The target is Peptidase S9 prolyl oligopeptidase catalytic domain-containing protein, from Bacillota.

Target sequence (possibly a single domain): MITIEKEYWNGVPLLHIAEDDKRQEPMPTLVYMHGFTSAKEHNLPLAYLLSERGYRVILPDSLLHGEREKDISDDERQLQFFDIVKQNLDDIEMIYQELVAHQLLDHDRLGLAGTSMGGITTASALTQFSWVKVAAVMMGSPKIHAYAKQLIDHIQNQSTGIELPEAQINALLEDLKEIDLSLQMEKLFDRPLFFWHGQNDRVVPFDHSYRFYEEAIEYYKNPENIRFLKEMDAGHKVSRFAIIELVNWLELQL

Starting nanobody binder, numbered sequentially along its chain: QVQLVESGGGLVQAGGSLRLSCAASGSTSDIKNMGWYRQAPGKQRELVAAISRFGSTNYADSVKGRFTISRGNAKNTVYLQMNSLSVEDTAVYYCAATGRWLPNFDPQPSDFDYWGQGTQVTVSS

A model of the two together, with the target as the first chain:
């Protein structure tokens, strides 16, 4: 029987999904990061399918989302987008440390995946965490620095009266280079990496993940460790087809 | 064991600028967060700015837009650029560091394990 437990790990709200009689045992584990304006509950269908295959799934709430929401406007949350991604990296490391400390990982088999903002988080995590053994980016960008420049240029061109200090913009962009996977191809380490992206995505540019994939193949000794799944008629929404293909990929690689 | 050494304090006229530096030495690989706190005579120590390992920042409302926290290339140094200084910025400025994970990126003085000896900043009118 698969159970869903709401837990708080060092104050981070999360869902812990696993087969109940194995919940306290070492298992292969996936941490799945939700998208911007979403919450941990939105990824339960994927978590169920994986848990049926013998995986533990951890679905945390990101800063300012779900149970961590504050009474702020959507615009105020948008201005914190990259701070939320950076906090996700810290939260993922804490979750990993808790999994290890409680002997919940089977042979260090930890995967990380995410949707949109969670996909951007996943790609950035690969630059920092060698203990992420398998990764999946679902309509995210492995080019967080380029994505940030695009968003800042968009905000400044809207004539909304928002003026960001140039020094703060430059400091942000320099910090983001450190966690930009497309600037650190040597950090791939031949690790299994899966991409899914709808070709018509107008929120996170399809070319960010597709052009990265085309370059990244050359860094892989085993080309079967990197896969790109393009969905021709899809926009910014993970399809059921994408979920099933991700589950099949994880069963092969995690 | 981490040791923190501040520099860059001094006397400056109102409207002027100063840049504070803090160098960490010892077991610095475990440092997750660094920050600047200040204490004026007879007042409680208060946050000025903090920065995480990955570059997330938190600024006190009183310094937003005027102060910028940043890290050095080796990540064992943190800087505080202070612009448009006023008499109310006069205080001893303390560098702080911790290896602890901080929930919601809202650092409190009790979250920091290591403290510098402080550097005086005096703003004259």
């Amino acid at each position: 029987m698969i159970t869903i437990e709401k837990e708080y790990w060092n104050g981070v709200p999360l869902l812990h999904i696993a087969e109940d009689d194995k919940r306290q045992e070492p298992m292969p584990t996936l941490v799945y990061m939700h998208g911007f304006t979403s919450a941990k509950e939105h990824n339960l269908p994927l978590a169920y399918l994986l848990s049926e295959r013998g995986y533990r799934v951890i679905l945390p709430d990101s800063l300012l989302h779900g149970e961590r929401e504050k009474d702020i406007s959507d615009d105020e949350r948008q201005l914190q987008f990259f701070d939320i991604v950076k906090q996700n990296l810290d939260d993922i490391e804490m979750i990993y440390q808790e999994l290890v400390a409680h002997q919940l990982l089977d042979h260090d088999r930890l995967g990380l995946a995410g949707t949109s903002m969670g996909g951007i988080t996943t790609a950035s995590a690969l630059t920092q965490f060698s203990w992420v053994k398998v990764a999946a980016v679902m309509m995210g960008s492995p080019k967080i620095h380029a994505y940030a420049k695009q968003l800042i240029d968009h905000i400044q061109n809207q004539s909304t009266g928002i003026e960001l200090p140039e020094a703060q913009i430059n400091a942000l962009l320099e910090d983001l280079k450190e966690i930009d996977l497309s600037l650190q191809m040597e950090k791939l380490f031949d690790r299994p990496l899966f991409f899914w992206h709808g070709q018509n995505d107008r929120v996170v540019p399809f070319d960010h993940s597709y052009r990265f994939y085309e370059e990244a193949i050359e860094y892989y000794k085993n080309p079967e460790n990197i896969r790109f799944l393009k969905e021709m008629d899809a926009g910014h929404k993970v399809s059921r087809f994408a979920i099933i293909e991700l589950v099949n990929w994880l069963e092969l690689q995690l | 064991q981490v040791q923190l050494v501040e520099s860059g304090g001094g006397l400056v006229q109102a409207g002027g600028s100063l840049r504070l530096s803090c160098a960490a030495s010892g077991s610095t690989s475990d440092i997750k967060n660094m920050g600047w706190y200040r204490q004026a005579p007879g007042k409680q120590r208060e946050l000025v700015a903090a920065i995480s390992r990955f570059g997330s920042t938190n600024y006190a409302d009183s310094v937003k837009g005027r102060f910028t926290i940043s890290r050095g290339n080796a990540k064992n140094t943190v800087y505080l650029q202070m612009n448009s200084l006023s008499v109310e910025d006069t205080a001893v400025y303390y560098c702080a560091a911790t290896g602890r994970w901080l929930p919601n990126f809202d650092p409190q003085p009790s979250d920091f394990d290591y403290w510098g000896q402080g550097t005086q900043v005096t703003v004259s009118s």

All structures and outcomes here are computed rather than measured, so read every change in binding as a prediction.

What does p.Arg53Gln, in the binder's CDR2 loop, do to the starting design?

Result: Predicted affinity falls, and the start remains the incumbent. Arg53 forms a salt bridge with target Glu93, whereas the mutant has no reliable bound pose. Glutamine is shorter and neutral, so the missing charge pair is a likely cause.

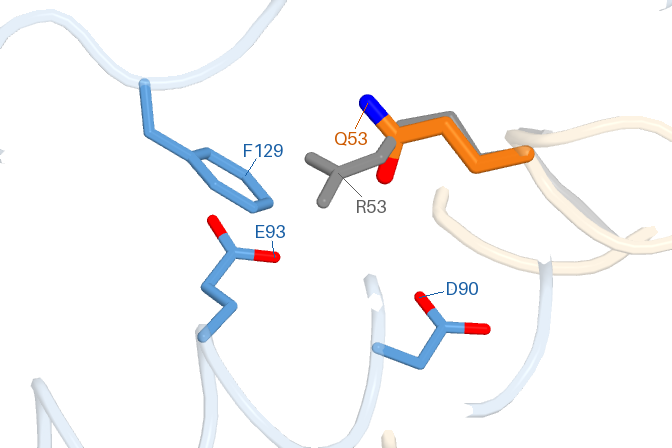
The p.Arg53Gln mutant is laid onto the earlier pose, with the old side chain gray, the new one orange, and target Asp90, Glu93 and Phe129 blue. Each close-up shows one of several predicted models, with close polar atoms joined by dashes; the text goes by what most predictions agree on, which may be fewer bonds.

How does the CDR2 pair p.Phe54Arg/p.Gly55Glu fare?

Result: It is predicted to bind worse and is dropped. Phe54 rests against target Lys86, Leu89, Asp90, Gln128 and Phe129, while the binder's Gly55 backbone hydrogen-bonds to that lysine. The mutant cannot be placed with confidence. Charge may suit this partly hydrophobic patch poorly, but the edits' effects cannot be separated.

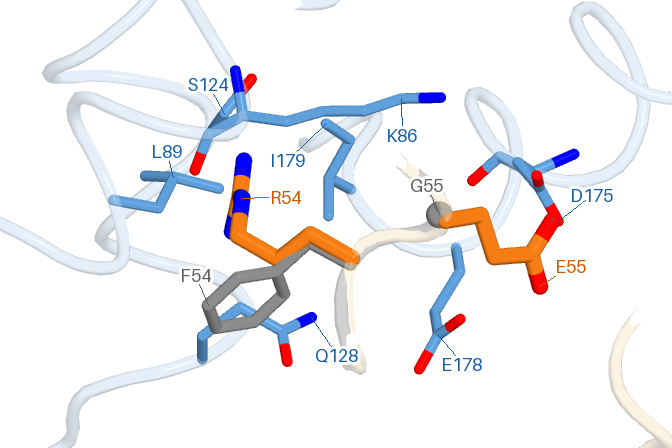
The p.Phe54Arg/p.Gly55Glu mutant is overlaid on the earlier pose near target Lys86, Leu89 and Glu178.

What about p.Phe54Tyr, which adds a hydroxyl to the ring?

Result: Predicted affinity drops, so Phe54 stays. The model no longer settles on a pose. Perhaps the hydroxyl finds no good partner where the ring meets target Leu89 and Phe129.

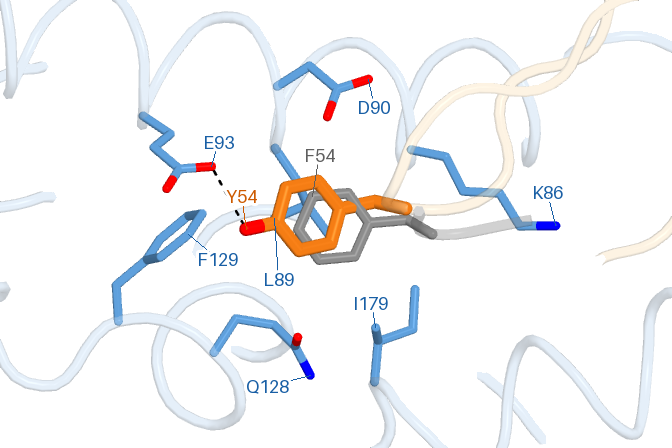
The p.Phe54Tyr edit is shown among target Leu89, Asp90, Glu93 and Phe129.

And if the same position takes a small amide, p.Phe54Asn?

Result: This mutant is predicted to bind worse than the incumbent. Its placement is uncertain, but asparagine probably cannot cover the nonpolar surface of target Leu89 and Phe129 as the ring does.

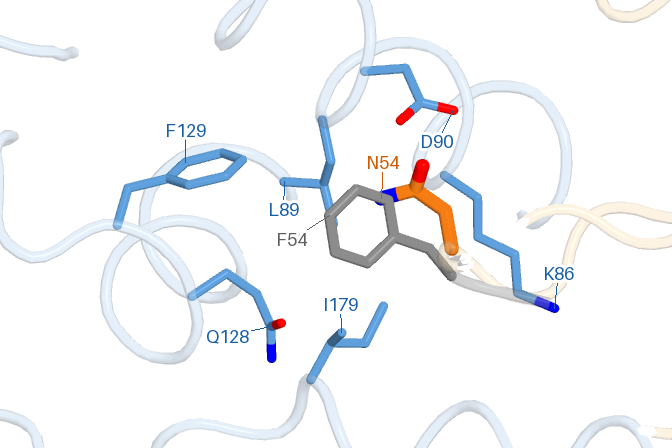
The p.Phe54Asn edit is set on the earlier pose beside target Leu89, Gln128 and Phe129.

Over in CDR3, what follows from p.Asn104Leu?

Result: Predicted affinity falls, and the edit is discarded. Asn104 touches target Leu63 and hydrogen-bonds to target Arg68. Leucine has a similar size but no side-chain hydrogen bonding, which may explain why no convincing complex emerges.

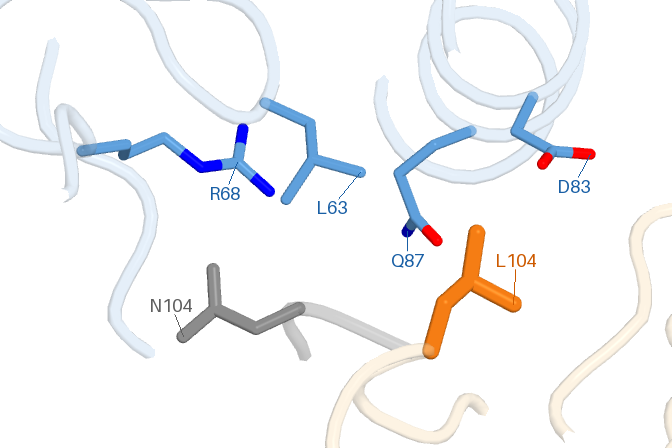
The p.Asn104Leu edit is superimposed on the earlier pose near target Leu63 and Arg68.

Back in CDR2, how does p.Phe54Lys compare?

Result: The prediction is weaker binding, and the incumbent stands. No dependable pose is found. A flexible cation plausibly makes a poor substitute for a flat ring next to target Leu89 and the positively charged Lys86.

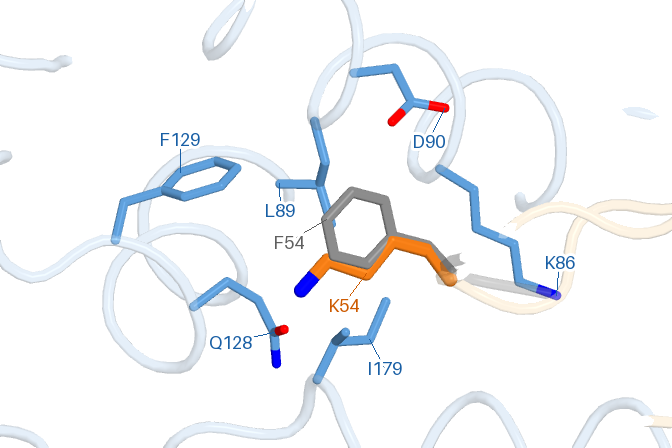
The p.Phe54Lys edit is placed on the earlier pose among target Lys86, Leu89 and Asp90.

What does an aromatic ring do in CDR3, as p.Asn104Tyr?

Result: It lowers predicted affinity, so Asn104 is retained. The mutant's binding mode is unresolved. Tyrosine can hydrogen-bond, but like leucine it may fail to put a polar group where asparagine meets target Arg68.

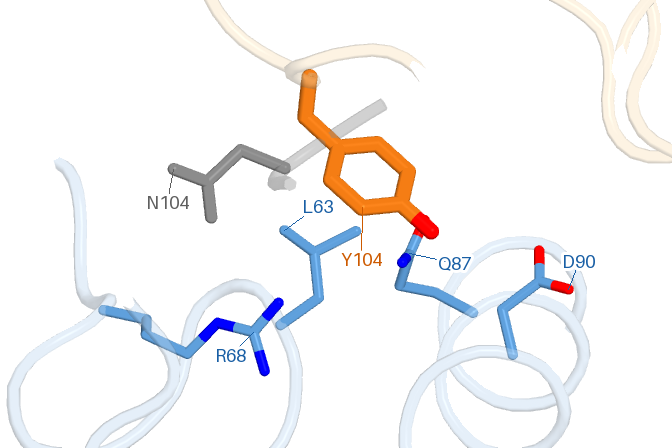
The p.Asn104Tyr edit is laid onto the earlier pose beside target Leu63, Arg68 and Gln87.

What happens with p.Phe54Trp in CDR2?

Result: Predicted affinity rises sharply, and this mutant becomes the incumbent. Trp54 still lies against target Lys86, Leu89, Asp90 and Gln128, trades Phe129 for Ile179, and adds a hydrogen bond to Asp90 and a backbone hydrogen bond to Lys86. The indole seems to suit this mixed patch by combining a broad nonpolar face with an NH donor.

Nearby, binder Arg53 gains a salt bridge to target Asp90, and binder Ser56 a hydrogen bond to target Asp83. The hydrogen bonds from binder Gly55 and Asn104 are lost.

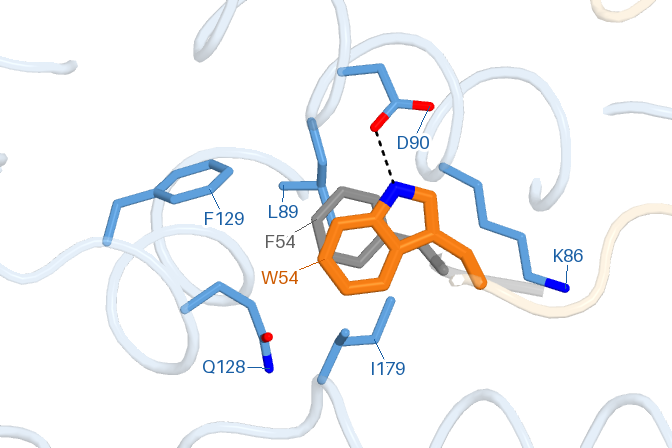
The p.Phe54Trp edit is shown with target Lys86, Leu89, Asp90 and Ile179.

On this background, what is the effect of p.Lys32Ile in CDR1?

Result: The mutant is predicted to bind far worse, and Lys32 stays. The lysine pairs with target Glu93, and with isoleucine there is no trustworthy pose. Offering a hydrocarbon to a carboxylate in place of a salt bridge is the probable cost.

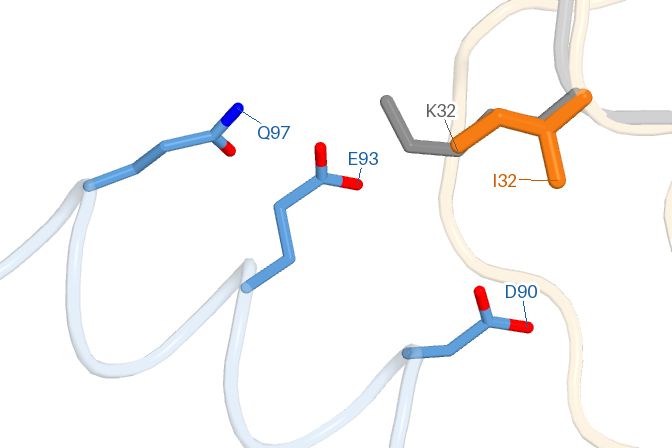
The p.Lys32Ile edit is overlaid on the earlier pose near target Asp90, Glu93 and Gln97.

How does p.Gly55Arg/p.Gly99Ser, spanning CDR2 and CDR3, turn out?

Result: Predicted affinity rises, and both edits enter the incumbent. Gly55 only grazes target Lys86 and Asp175, whereas Arg55 leans on Asp175 and forms a salt bridge with target Glu178. Binder position 99 makes no lasting contact before or after, and binder Asn104 loses touch with target Leu63. The new charge pair is the likelier contributor, although this mutant cannot apportion the credit.

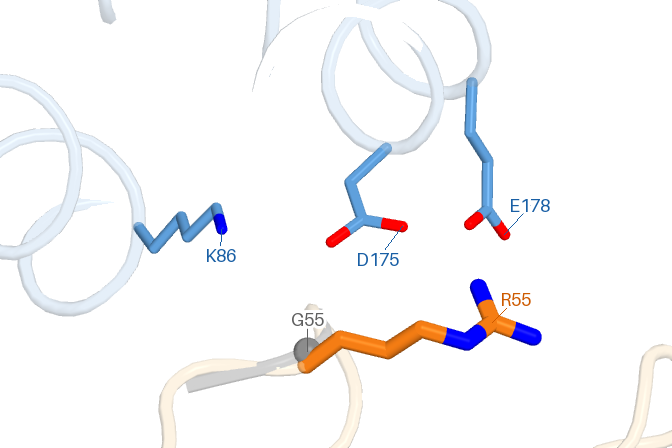
The p.Gly55Arg edit is shown beside target Lys86, Asp175 and Glu178.

In the same two loops, what comes of p.Arg55Tyr/p.Pro103Asp?

Result: Predicted affinity falls steeply, and neither edit is kept. In the incumbent, Arg55 pairs with target Glu178 and the Pro103 backbone hydrogen-bonds to target Arg68. The mutant yields no credible pose. The lost positive charge, a loop loosened by removing proline, or both could be responsible.

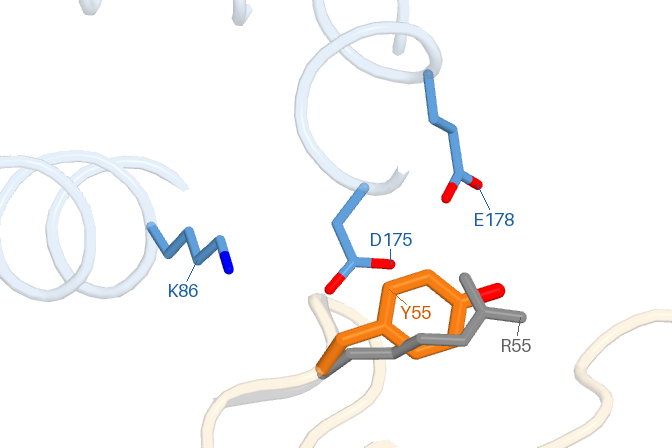
The p.Arg55Tyr edit is set on the earlier pose near target Lys86, Asp175 and Glu178.

What does p.Arg55Ser do on its own?

Result: It is predicted to bind worse, so Arg55 remains. Serine still touches target Asp175, but the salt bridge to Glu178 is gone. This single edit supports the idea that a long, positive side chain matters here.

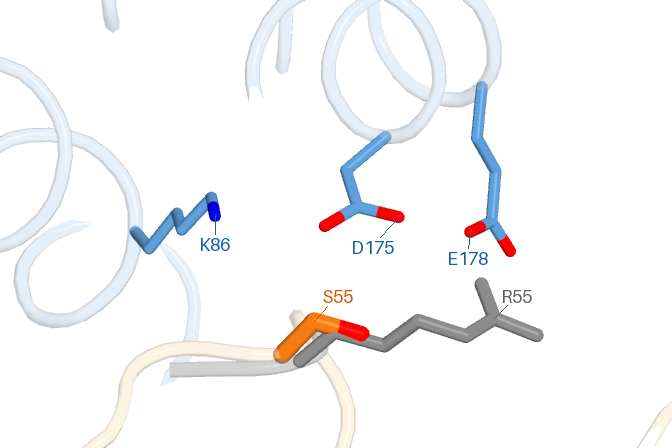
The p.Arg55Ser edit is shown with target Lys86, Asp175 and Glu178.

Where does p.Ser56Met/p.Trp101Val, in CDR2 and CDR3, leave the design?

Result: Predicted affinity is about unchanged, and the incumbent holds. Met56 replaces serine's hydrogen bond to target Asp83 with packing against Asp83 and Lys86. Binder Trp101 covers target Asn10, Val12, Asp90, Asp91 and Met94 and hydrogen-bonds to Asp91. Valine keeps the packing with Asp90 and Met94 and makes a backbone hydrogen bond to Asn10, which binder Pro103 now also touches. Gains and losses may cancel, but neither edit is shown to be neutral alone.

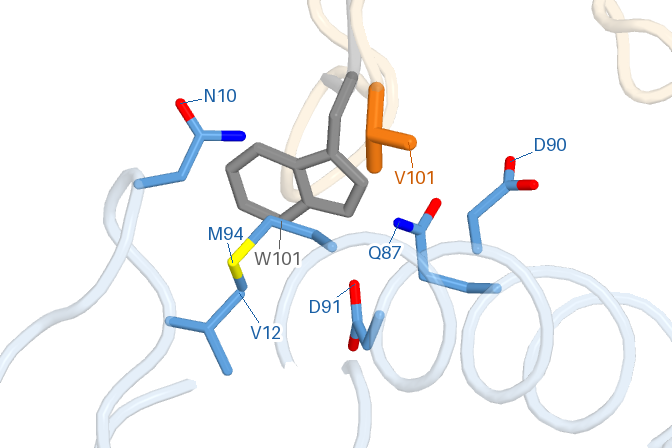
The p.Trp101Val edit is shown among target Asn10, Val12, Asp90, Asp91 and Met94.

What if one aromatic replaces another in CDR2, p.Trp54Tyr?

Result: Predicted affinity declines, so Trp54 stays. Tyrosine preserves much of the packing and the backbone bond to target Lys86, but loses the Ile179 contact and the Asp90 hydrogen bond. The salt bridges from binder Lys32 to target Glu93 and from binder Arg53 to target Asp90 also disappear. In CDR3, Trp101 exchanges target Val12 for Glu93, and binder Pro103 meets target Gly11. The indole thus appears to help seat the wider interface.

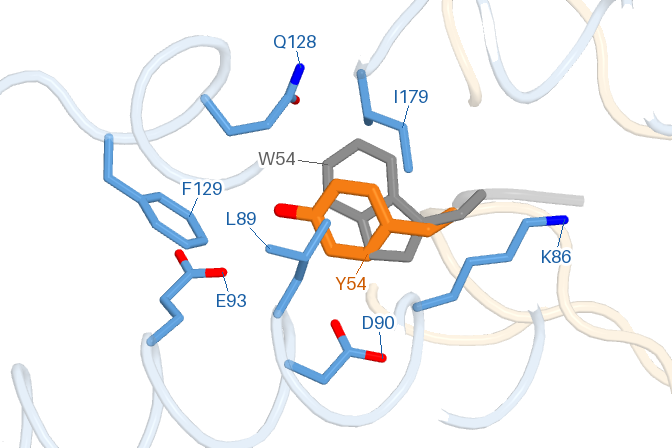
The p.Trp54Tyr edit is shown beside target Lys86, Leu89, Asp90 and Ile179.

And with a carboxylate there, p.Trp54Asp?

Result: Far weaker binding is predicted, and the edit is rejected. The model cannot place this mutant reliably. Aspartate lacks the ring that meets target Leu89 and Ile179, and it probably repels Asp90, the indole's hydrogen-bond partner.

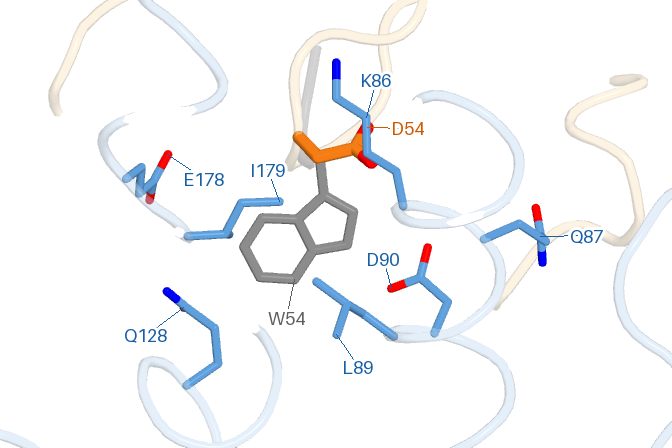
The p.Trp54Asp edit is laid onto the earlier pose among target Leu89, Asp90 and Ile179.

What if one aromatic replaces another in CDR3, p.Trp101Tyr?

Result: This mutant is predicted to bind far better and takes over as the incumbent. Like tryptophan, Tyr101 sits against target Asn10, Val12, Asp90, Asp91 and Met94 and hydrogen-bonds to Asp91. The unchanged contacts do not explain the gain, though the smaller ring or its hydroxyl might fit more comfortably.

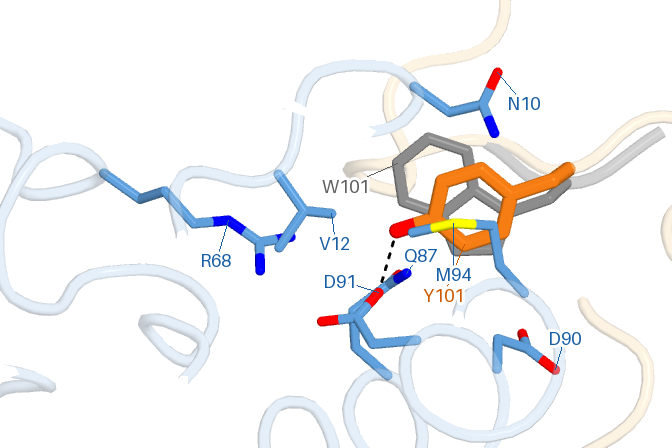
The p.Trp101Tyr edit is shown with target Asn10, Val12, Asp90, Asp91 and Met94.

The best design overall carries p.Phe54Trp/p.Gly55Arg/p.Gly99Ser/p.Trp101Tyr. It has a confidently modelled interface and is predicted to bind far better than the start.

Final sequence: QVQLVESGGGLVQAGGSLRLSCAASGSTSDIKNMGWYRQAPGKQRELVAAISRWRSTNYADSVKGRFTISRGNAKNTVYLQMNSLSVEDTAVYYCAATSRYLPNFDPQPSDFDYWGQGTQVTVSS

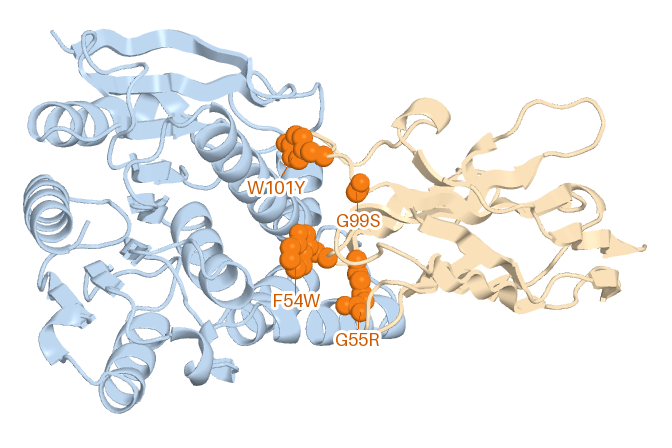
The final complex shows the target in pale blue and the binder in pale orange, with side chains that differ from the start as orange spheres.

What, then, does this target want from a binder? The predictions favor aromatic side chains that can donate a hydrogen bond: tryptophan at binder position 54, reaching target Leu89, Ile179 and Asp90, and tyrosine at 101, reaching target Val12, Met94 and Asp91.

Around these, they favor positive charges facing the target's acidic helices. Binder Arg53 pairs with target Asp90 and Glu93, while binder Arg55 and framework Lys75 pair with target Glu178. Binder Lys32 also looks worth keeping, although its salt bridge is not seen in the final model. Hydrogen bonds complete the interface, from binder Ser56 to target Asp83 and from the binder's Leu102 and Pro103 backbones to target Gln87 and Arg68, respectively.

The predictions argue against removing the charge at binder positions 32, 53 or 55, putting tyrosine or a small polar or charged residue at 54, and placing leucine or tyrosine at 104.